Reading the interface of a minibinder, mutation by mutation

We start with a minibinder of 79 residues, modelled against glycine N-acyltransferase-like protein 1, isoform X2. Its first strand runs alongside a strand of the target, and its helix lies across the neighbouring surface. Every structure and every effect on binding here is a computed best guess, and nothing has been measured.

The target sequence: MLRIIALWKAVWKFLRELETELPFDPATPLLVRGEEKVQGNDLNLHRPIQEMTDNMDSYTNVYHMFSKEPQKSQEVLKNCEIINWKQRFQIQGLQESLGEGIRAAAFSKSVKVEHSTAVLLVTEDILKLNASSESKFGSCAETGHPDDDFESETPNFNYAQLAVSYSGLVNDNWKRGRNERSLRFIKRCIQDLPAACMLGPEGVPVSWVTMDPSCEVGMAYSMEKYRRTGNMARVMVRYMKYLRQKNIPFYLSVREENEYSRRFVQQLGFFEASCEWHQWICYPQNLVPF

The starting binder: MKKPNSNLYLPFSSKKYIHIKFRDGDIKFYKVENGIPIPLSKKEIKKTLLILLDYKEELRFMGFDIYFENGELKLEQIR

Computed backbone of the complex, before any changes:
């Protein structure tokens, strides 16, 4: 994992010398992001909302993790209440070294783990510094590429925000989707996060891209009739320009065997990171008899 | 664009962690010991932000950012 930055480290050192007493021990080896899919019982509700959780919804039950000392994470993973081990869920991250601790914790709880990896593709935008600073990392938005004019030269095809009403279309064309849980997840992603498409001559999306809550760009698809016509490239160029203008970090993952997509995204200015994208899907045995 | 409700956790041990709740643009900081949440004091929040600053790159991968604004650290949910 790349760390930004002599300037920030110098400022951080100075502030640390002024530091007050920590709430806990100062060296935290693990950072965890958990997403809440449904507002359940919290301190401000007088009644629980029924249908608050779906223990089978591994699209939404996702944790992202990073550890500066992965070897110290195992005991925390086993015993802390942060992770709900009694649901189907995923752990995502950039560190293969988390795998041993995850597998050990899962084993102690009778949870099956399926590990998969993908090629992580990034641009320098993910490393962006303080928002008040001028960007020094090749501000691609100002290059004035012919690509900006490329999009305007295609009659009857229009770039647009992907409407949430097309969630069914996205779901039907996503290999990991095509079910009620994936549809609900896709609706939330399109509703809450940037999604873009190319509208074809009939005013219907023919190429599209979405983003998930972890800034991963995905579910990219072109209808068969419109593949290899430049529509996906046109969508991606405009979408990335929008994300850069909004200072929204983004990255994507591609299966290693998908050479076409890896080449395609590299032509858009992505490069393959030295670390992989990792996913551990966890299946508690006591939730499903099959 | 609506930002999803999200959580950041900084565990220190199996029974002690910091929980940061993001809800509709509001941010609440808790220390949790043995499952009991107690709001962080202003001093504890400042220290937590200093810890998170060392994770700036990782926070961006997770959809957050941390930066200085008017001489103070600000934690922001980007998405």
């Amino acid at each position: 994992m790349l760390r930004i930055i002599a300037l920030w480290k110098a400022v951080w050192k100075f502030l640390r010398e002024l530091e007050t007493e920590l709430p806990f021990d100062p060296a935290t080896p693990l950072l965890v992001r958990g997403e809440e899919k449904v507002q359940g019982n919290d301190l401000n509700l007088h009644r629980p909302i029924q249908e608050m959780t779906d223990n089978m919804d591994s699209y939404t039950n996702v944790y992202h993790m990073f550890s500066k000392e992965p070897q110290k994470s195992q005991e925390v993973l086993k015993n802390c209440e942060i992770i709900n081990w009694k649901q189907r869920f995923q752990i995502q991250g950039l560190q293969e070294s988390l795998g041993e601790g995850i597998r050990a914790a899962a084993f102690s709880k009778s949870v099956k783990v399926e590990h998969s990896t993908a090629v992580l593709l990034v641009t320098e935008d993910i490393l962006k510094l303080n928002a008040s600073s001028e960007s020094k990392f090749g501000s691609c938005a100002e290059t004035g590429h012919p690509d900006d004019d490329f999009e305007s030269e295609t009659p009857n095809f229009n770039y647009a925000q992907l409407a949430v009403s097309y969630s069914g279309l996205v779901n039907d064309n996503w290999k990991r989707g095509r079910n009620e849980r994936s549809l609900r997840f896709i609706k939330r992603c399109i509703q809450d996060l940037p999604a873009a498409c190319m509208l074809g001559p009939e005013g219907v999306p023919v190429s599209w891209v979405t983003m998930d809550p972890s800034c991963e760009v995905g579910m990219a698809y072109s209808m068969e009739k419109y593949r290899r016509t430049g529509n996906m490239a046109r969508v991606m160029v405009r979408y990335m320009k929008y994300l850069r203008q909004k200072n929204i970090p983004f990255y994507l993952s591609v299966r290693e065997e998908n050479e076409y997509s890896r080449r395609f995204v590299q032509q858009l200015g992505f490069f393959e990171a030295s670390c992989e994208w990792h996913q551990w899907i966890c299946y508690p045995q006591n939730l499903v008899p099959f | 664009m609506k930002k999803p409700n999200s959580n950041l956790y900084l565990p220190f041990s199996s029974k002690k962690y910091i929980h940061i709740k993001f809800r509709d643009g509001d941010i609440k900081f808790y220390k949790v010991e043995n499952g009991i949440p107690i709001p962080l004091s202003k001093k504890e929040i400042k220290k937590t932000l200093l810890i998170l600053l060392d994770y700036k790159e990782e926070l961006r991968f997770m959809g957050f950012d941390i930066y200085f604004e008017n001489g103070e650290l600000k934690l922001e949910q980007i998405r």

In the paired strands, the binder's N7 and Y9 make backbone hydrogen bonds with the target's G34 and V32. From the binder's helix, Y55, F61 and M62 reach into largely nonpolar patches, while near the end of the chain I78 rests on a target loop. Each new design is built on the best so far, which we call the working design, and is compared with it. Mutated positions always belong to the binder.

We begin with V to N at position 32, on the binder's third strand, where the valine only grazes the target's E81. For the binder in complex with the target, this is predicted to be an affinity-neutral change. The asparagine grazes E81 too. A side chain so peripheral probably contributes little whether it is polar or not, and we keep the starting design.

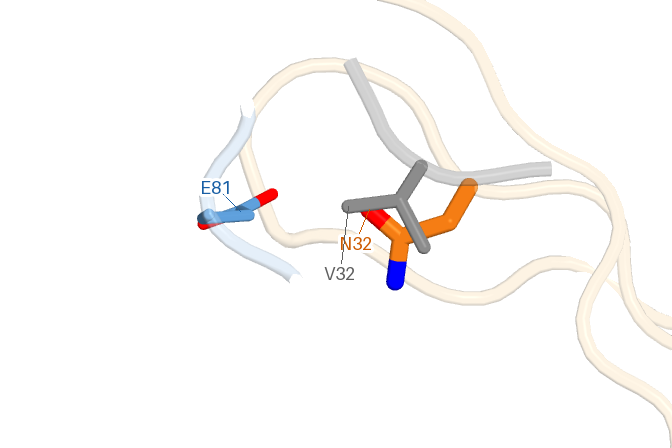
V to N at position 32 beside the target's E81, with the old side chain in gray, the new one in orange and target residues in blue. Throughout, dashed lines are the polar contacts of just the one model drawn; the text follows the consensus of the predictions, so the two can differ.

The next design combines N to F at position 7, F to H at position 12 and L to P at position 50. N7 hydrogen-bonds to the target's G34, F12 lies against its F24 and D25, and L50, in the helix, touches its L15. In terms of predicted binding, this is a step backward, and the variant cannot be placed reliably on the target. Phenylalanine lacks asparagine's polar amide, histidine is less hydrophobic than phenylalanine, and proline disrupts helices. Any of these could be responsible.

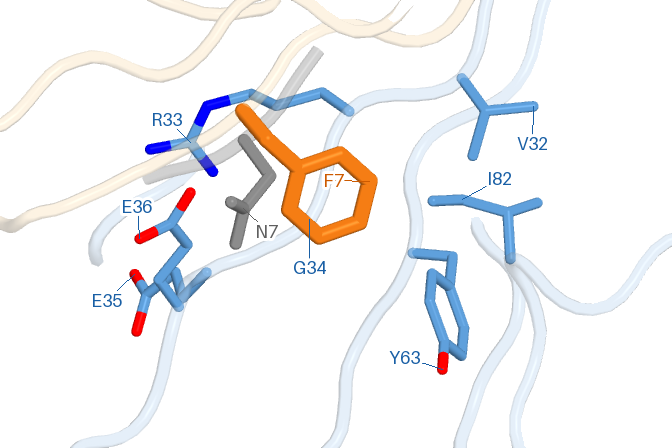
N to F at position 7, with the target's V32 through E36, Y63 and I82.

Now take M to N at position 1, K to R at position 47 and R to H at position 60. M1 has no lasting contact, K47 leans on the target's L22, and R60 hydrogen-bonds to the backbone of its D125 while touching K128. The prediction places this variant far below the working design, with no dependable binding arrangement. Histidine may be too short to replace arginine's hydrogen bond, but we cannot separate that from the other mutations.

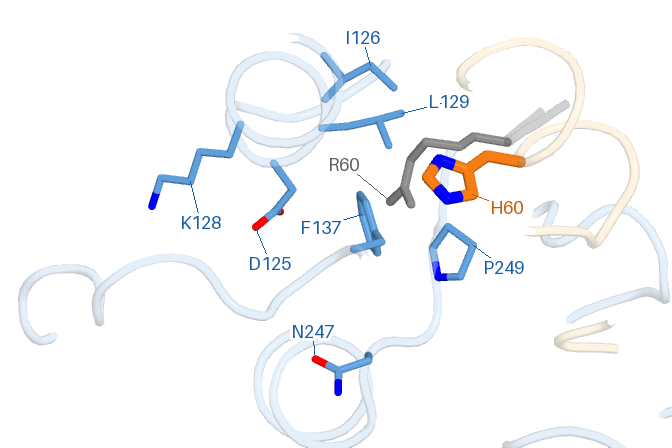
R to H at position 60, near target residues including D125, I126, K128 and L129.

Here is K to S at position 47 alone, shortening the helix side chain that meets the target's L22. Compared with the working design, this binder shows essentially no change in predicted affinity. The serine still touches L22 and hydrogen-bonds to the backbone of the target's E21. The binder's L40 and K43 gain contacts on the same loop, but its E44 comes close to the like-charged E21. These effects may cancel, and the long lysine seems dispensable. The working design stays as it is.

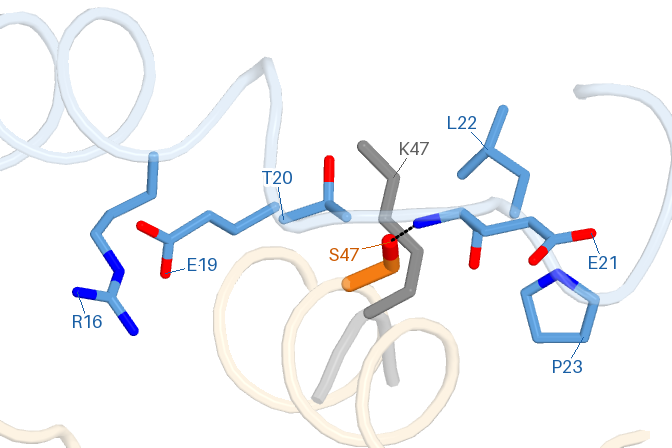
K to S at position 47, with the target's R16 and E19 through P23.

We turn to F to Y at position 61. This phenylalanine extends from the helix into a pocket formed by the target's L94, L120, I126 and Y251. The mutation is predicted to reduce affinity sharply, and the model no longer settles on a trustworthy complex. Tyrosine adds only a hydroxyl group, so the likely reading is that this greasy pocket has little room to spare, or no partner for a buried polar group.

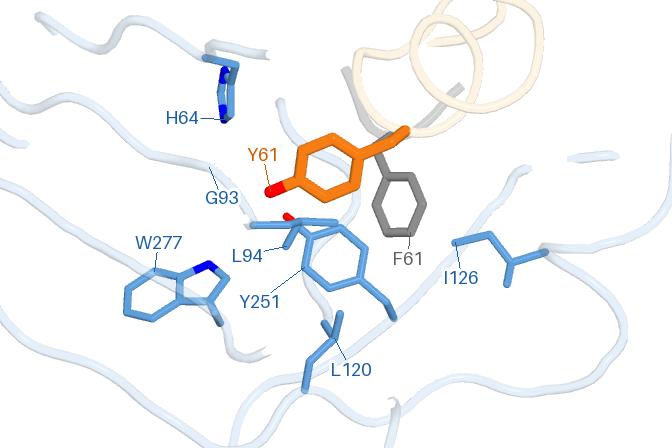
F to Y at position 61, among target residues including L94, L120, I126 and Y251.

Next comes I to T at position 78, in the binder's closing loop, where the isoleucine rests on the target's I248 and P249. For predicted binding, this is a long step backward, and the binder's placement becomes uncertain. Threonine keeps the branched shape but is smaller and polar, which suggests that this patch needs hydrophobic cover.

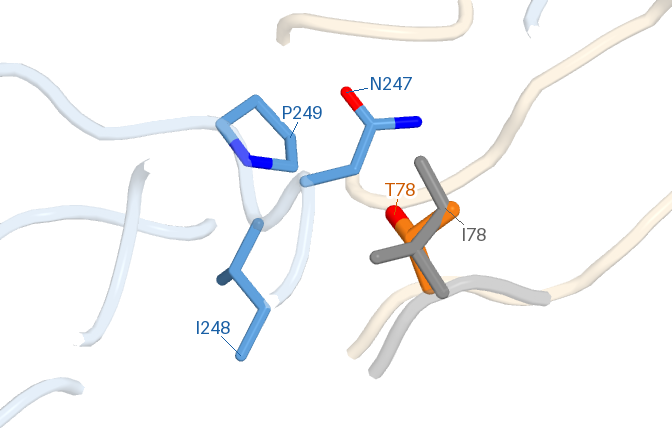
I to T at position 78, overlaid on the working design's pose, with the target's N247, I248 and P249.

Consider F to W at position 61, again replacing the ring that sits among the target's L94, L120, I126 and Y251. The calculation puts this design far below the working design and yields no reliable complex. Tryptophan is largely hydrophobic, but it is bulkier and carries a polar NH. Together with the tyrosine result, this points to a pocket that prefers a ring no larger or more polar than phenylalanine's.

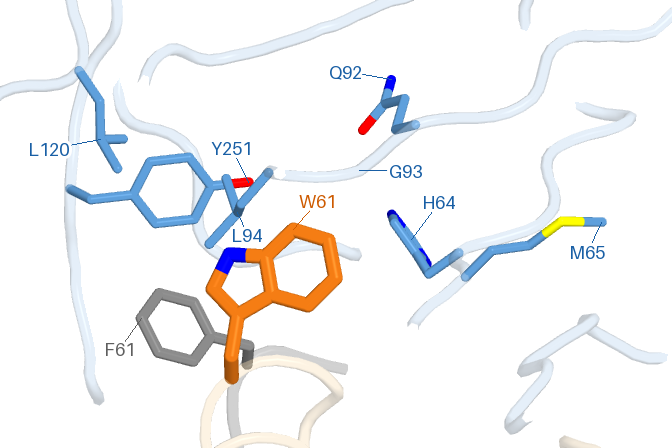
F to W at position 61, with target residues including H64, L94, L120 and Y251.

The following design carries Y to Q at position 9, E to Q at position 44 and F to H at position 64. Y9 pairs with the target's V32 and lies against both V32 and I82, E44 brushes its P23, and F64 rests on its R33. Relative to the working design, we see a large loss of predicted affinity, and no convincing placement. Glutamine could still make the backbone bond at position 9, so the loss of hydrophobic surface there or at position 64 is a plausible cause, though no single mutation is isolated.

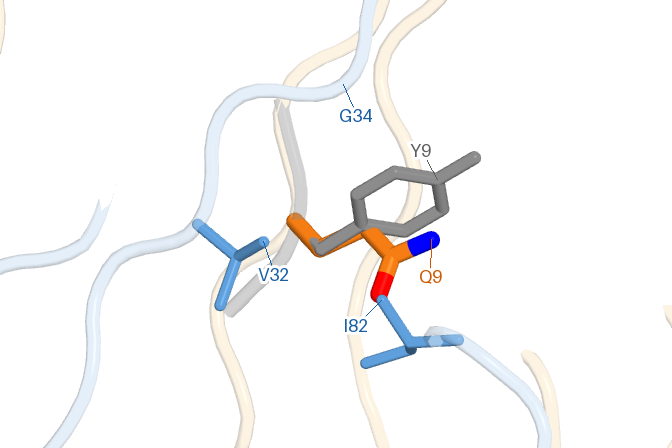
Y to Q at position 9, overlaid on the working design's pose, with the target's V32, G34 and I82.

Now we have L to Q at position 10, Y to F at position 55 and E to Q at position 58. L10 touches the target's T28 and L31. Y55 hydrogen-bonds to the backbone of T28 and contacts L31, F66 and K68, and E58 also lies against F66. This combination is predicted to be strongly affinity-reducing, and where the binder would sit is unclear. It brings a polar group up to L31, removes the tyrosine hydroxyl and neutralizes a charge, so the cost may be shared.

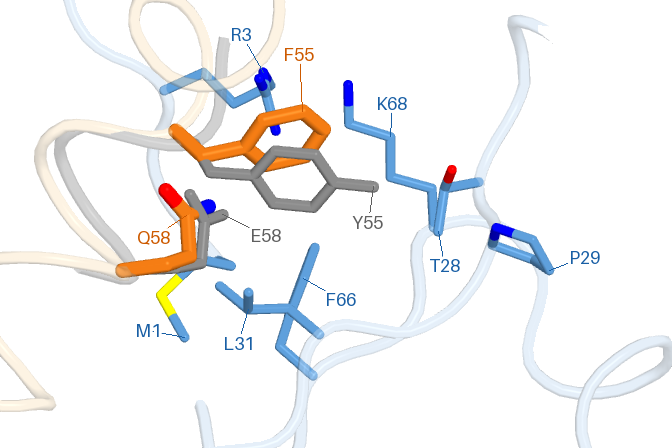
Y to F at position 55 and E to Q at position 58, overlaid on the working design's pose, with target residues including T28, L31, F66 and K68.

We move to S to G at position 13, at the end of the first strand, where the serine lightly touches the target's V76 and C80. In terms of predicted binding, this is an improvement. The glycine makes no persistent contact itself. The binder's K15 now meets the target's E81, while F12 loses the target's D25 and S14 loses its N79. The contacts do not explain the gain, though glycine's flexibility may ease the turn out of the strand. This becomes the working design.

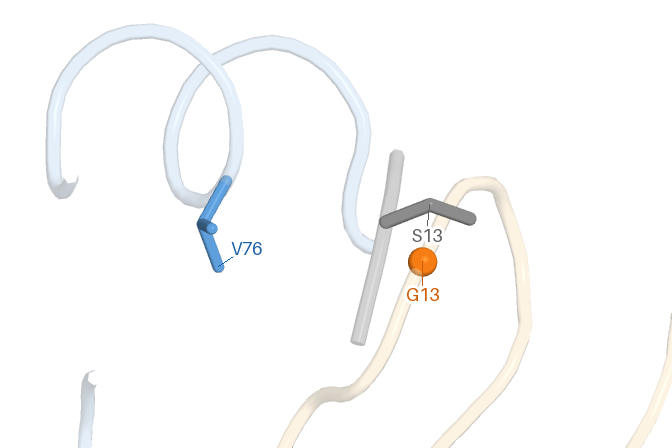
S to G at position 13, next to the target's V76.

One residue along, we try S to A at position 14, a loop serine that now has no stable contact with the target. The prediction places this variant below the working design. The alanine just brushes the target's N79 and C80, which offers no clear explanation. We keep the serine.

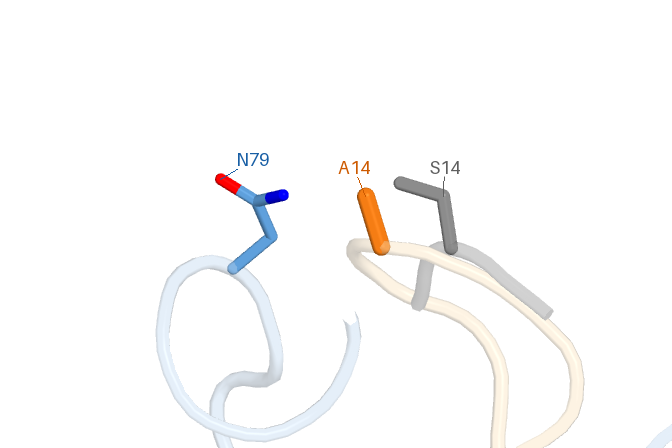
S to A at position 14, next to the target's N79.

Another design brings together S to P at position 6, K to P at position 47 and L to E at position 59. S6 skims the target's R33, K47 touches its L22, and L59 lies against its L31. Compared with the working design, this binder shows a large drop in expected affinity, and its position on the target is unresolved. Prolines can distort both strand and helix, and glutamate brings a charge to a hydrophobic contact. Each is a reasonable suspect.

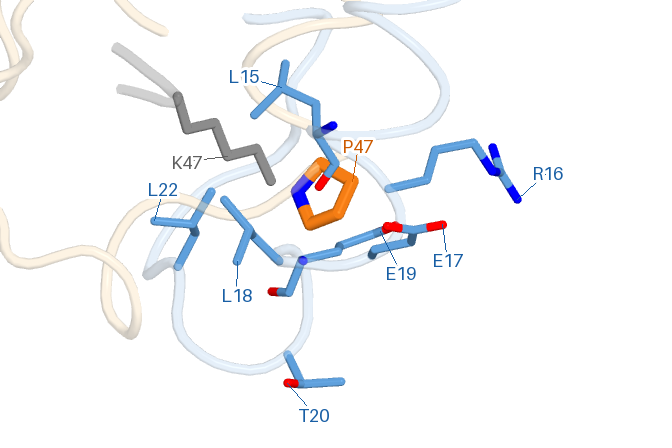
K to P at position 47, overlaid on the working design's pose, with the target's L15 through T20 and L22.

Then there is M to G at position 62, where the methionine nestles among the target's L31, R33, H64 and F66. This is predicted to be a strongly affinity-reducing change, and it leaves no credible model of the complex. Removing the side chain probably empties a well-filled hollow, and glycine may also loosen the end of the helix beside F61.

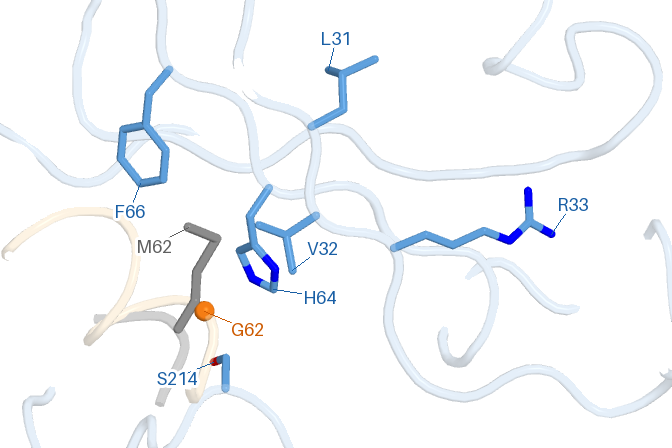
M to G at position 62, with target residues including L31, R33, H64 and F66.

Back on the first strand, we make P to V at position 11. The proline touches the target's L30, V76 and I82. For predicted binding, this is a large improvement. The valine keeps V76 and I82 and adds a backbone hydrogen bond with L30. Proline has no backbone NH to donate, whereas valine has one and favors strands, so the gain probably comes from extending the strand pairing. The binder also shifts: its L10 and F12 reach the target's P29 and its S14 regains N79, while a few contacts go, including that of L10 with the target's L31. We carry the valine forward along with G13.

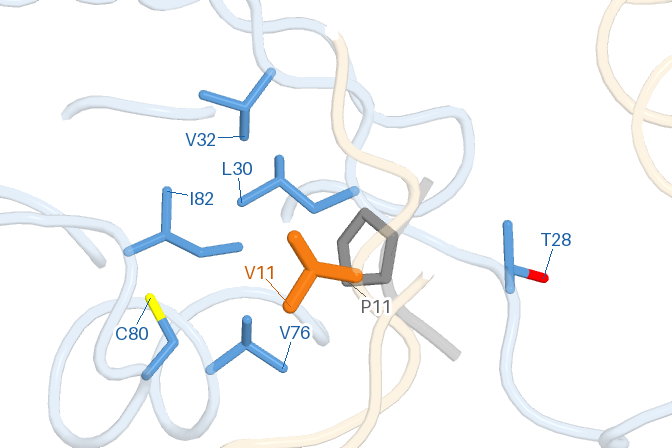
P to V at position 11, with target residues including L30, V32, V76 and I82.

On that background come S to A at position 14, K to A at position 47 and D to S at position 54. S14 touches the target's N79, K47 lies against its L22 and F24, and D54 forms a salt bridge with its K68. The prediction places this variant above the working design. A14 keeps N79, A47 meets the target's T20, and S54 trades the salt bridge for a backbone hydrogen bond to K68. The binder's L10 recovers L31, its F12 gains F24 and A27, and its R60 moves away from the like-charged K128. Smaller side chains may let the helix settle better, but none can take sole credit. Alanine at position 14 was unfavorable alone, so either the new background suits it or the other mutations outweigh it. All three are kept.

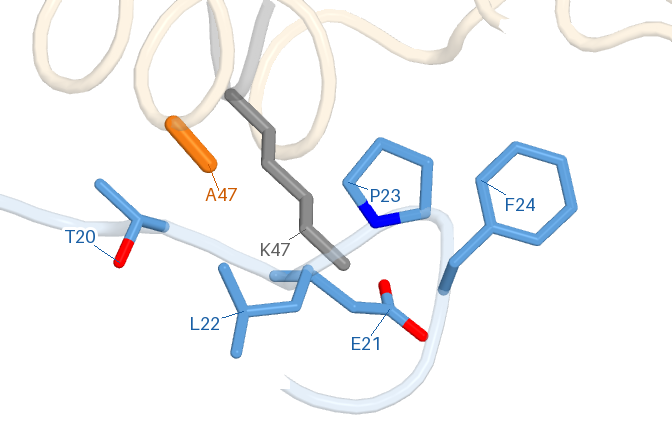
K to A at position 47, with the target's T20 through F24.

That is the best design overall, with a confidently modelled interface and predicted binding far better than at the start. It carries V11, G13, A14, A47 and S54.

The final binder: MKKPNSNLYLVFGAKKYIHIKFRDGDIKFYKVENGIPIPLSKKEIKATLLILLSYKEELRFMGFDIYFENGELKLEQIR

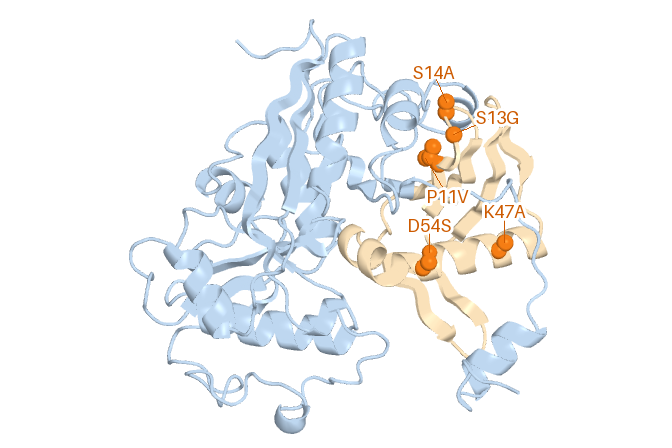
The whole final complex, with the target in pale blue, the binder in pale orange and the side chains that differ from the start as orange spheres.

So what does this target want? The predictions favor a binder strand that pairs with the target's G34, V32 and L30 through positions 7, 9 and 11, with a strand-forming residue such as valine at 11 in place of proline. They favor phenylalanine at 61 for the pocket around the target's L94 and L120, a substantial nonpolar side chain such as methionine at 62, and isoleucine at 78 against the target's I248 and P249. Glycine is preferred to serine at 13, and small residues are accommodated at 47 and 54.

The binder's Y9, L10, F12, Y55, L59, R60 and F64 also look worth keeping, although they were changed only in combinations. What the predictions discourage is a larger or more polar ring at 61, loss of the side chain at 62 and a small polar residue at 78, and probably also prolines in the helix or polar groups against the target's L31.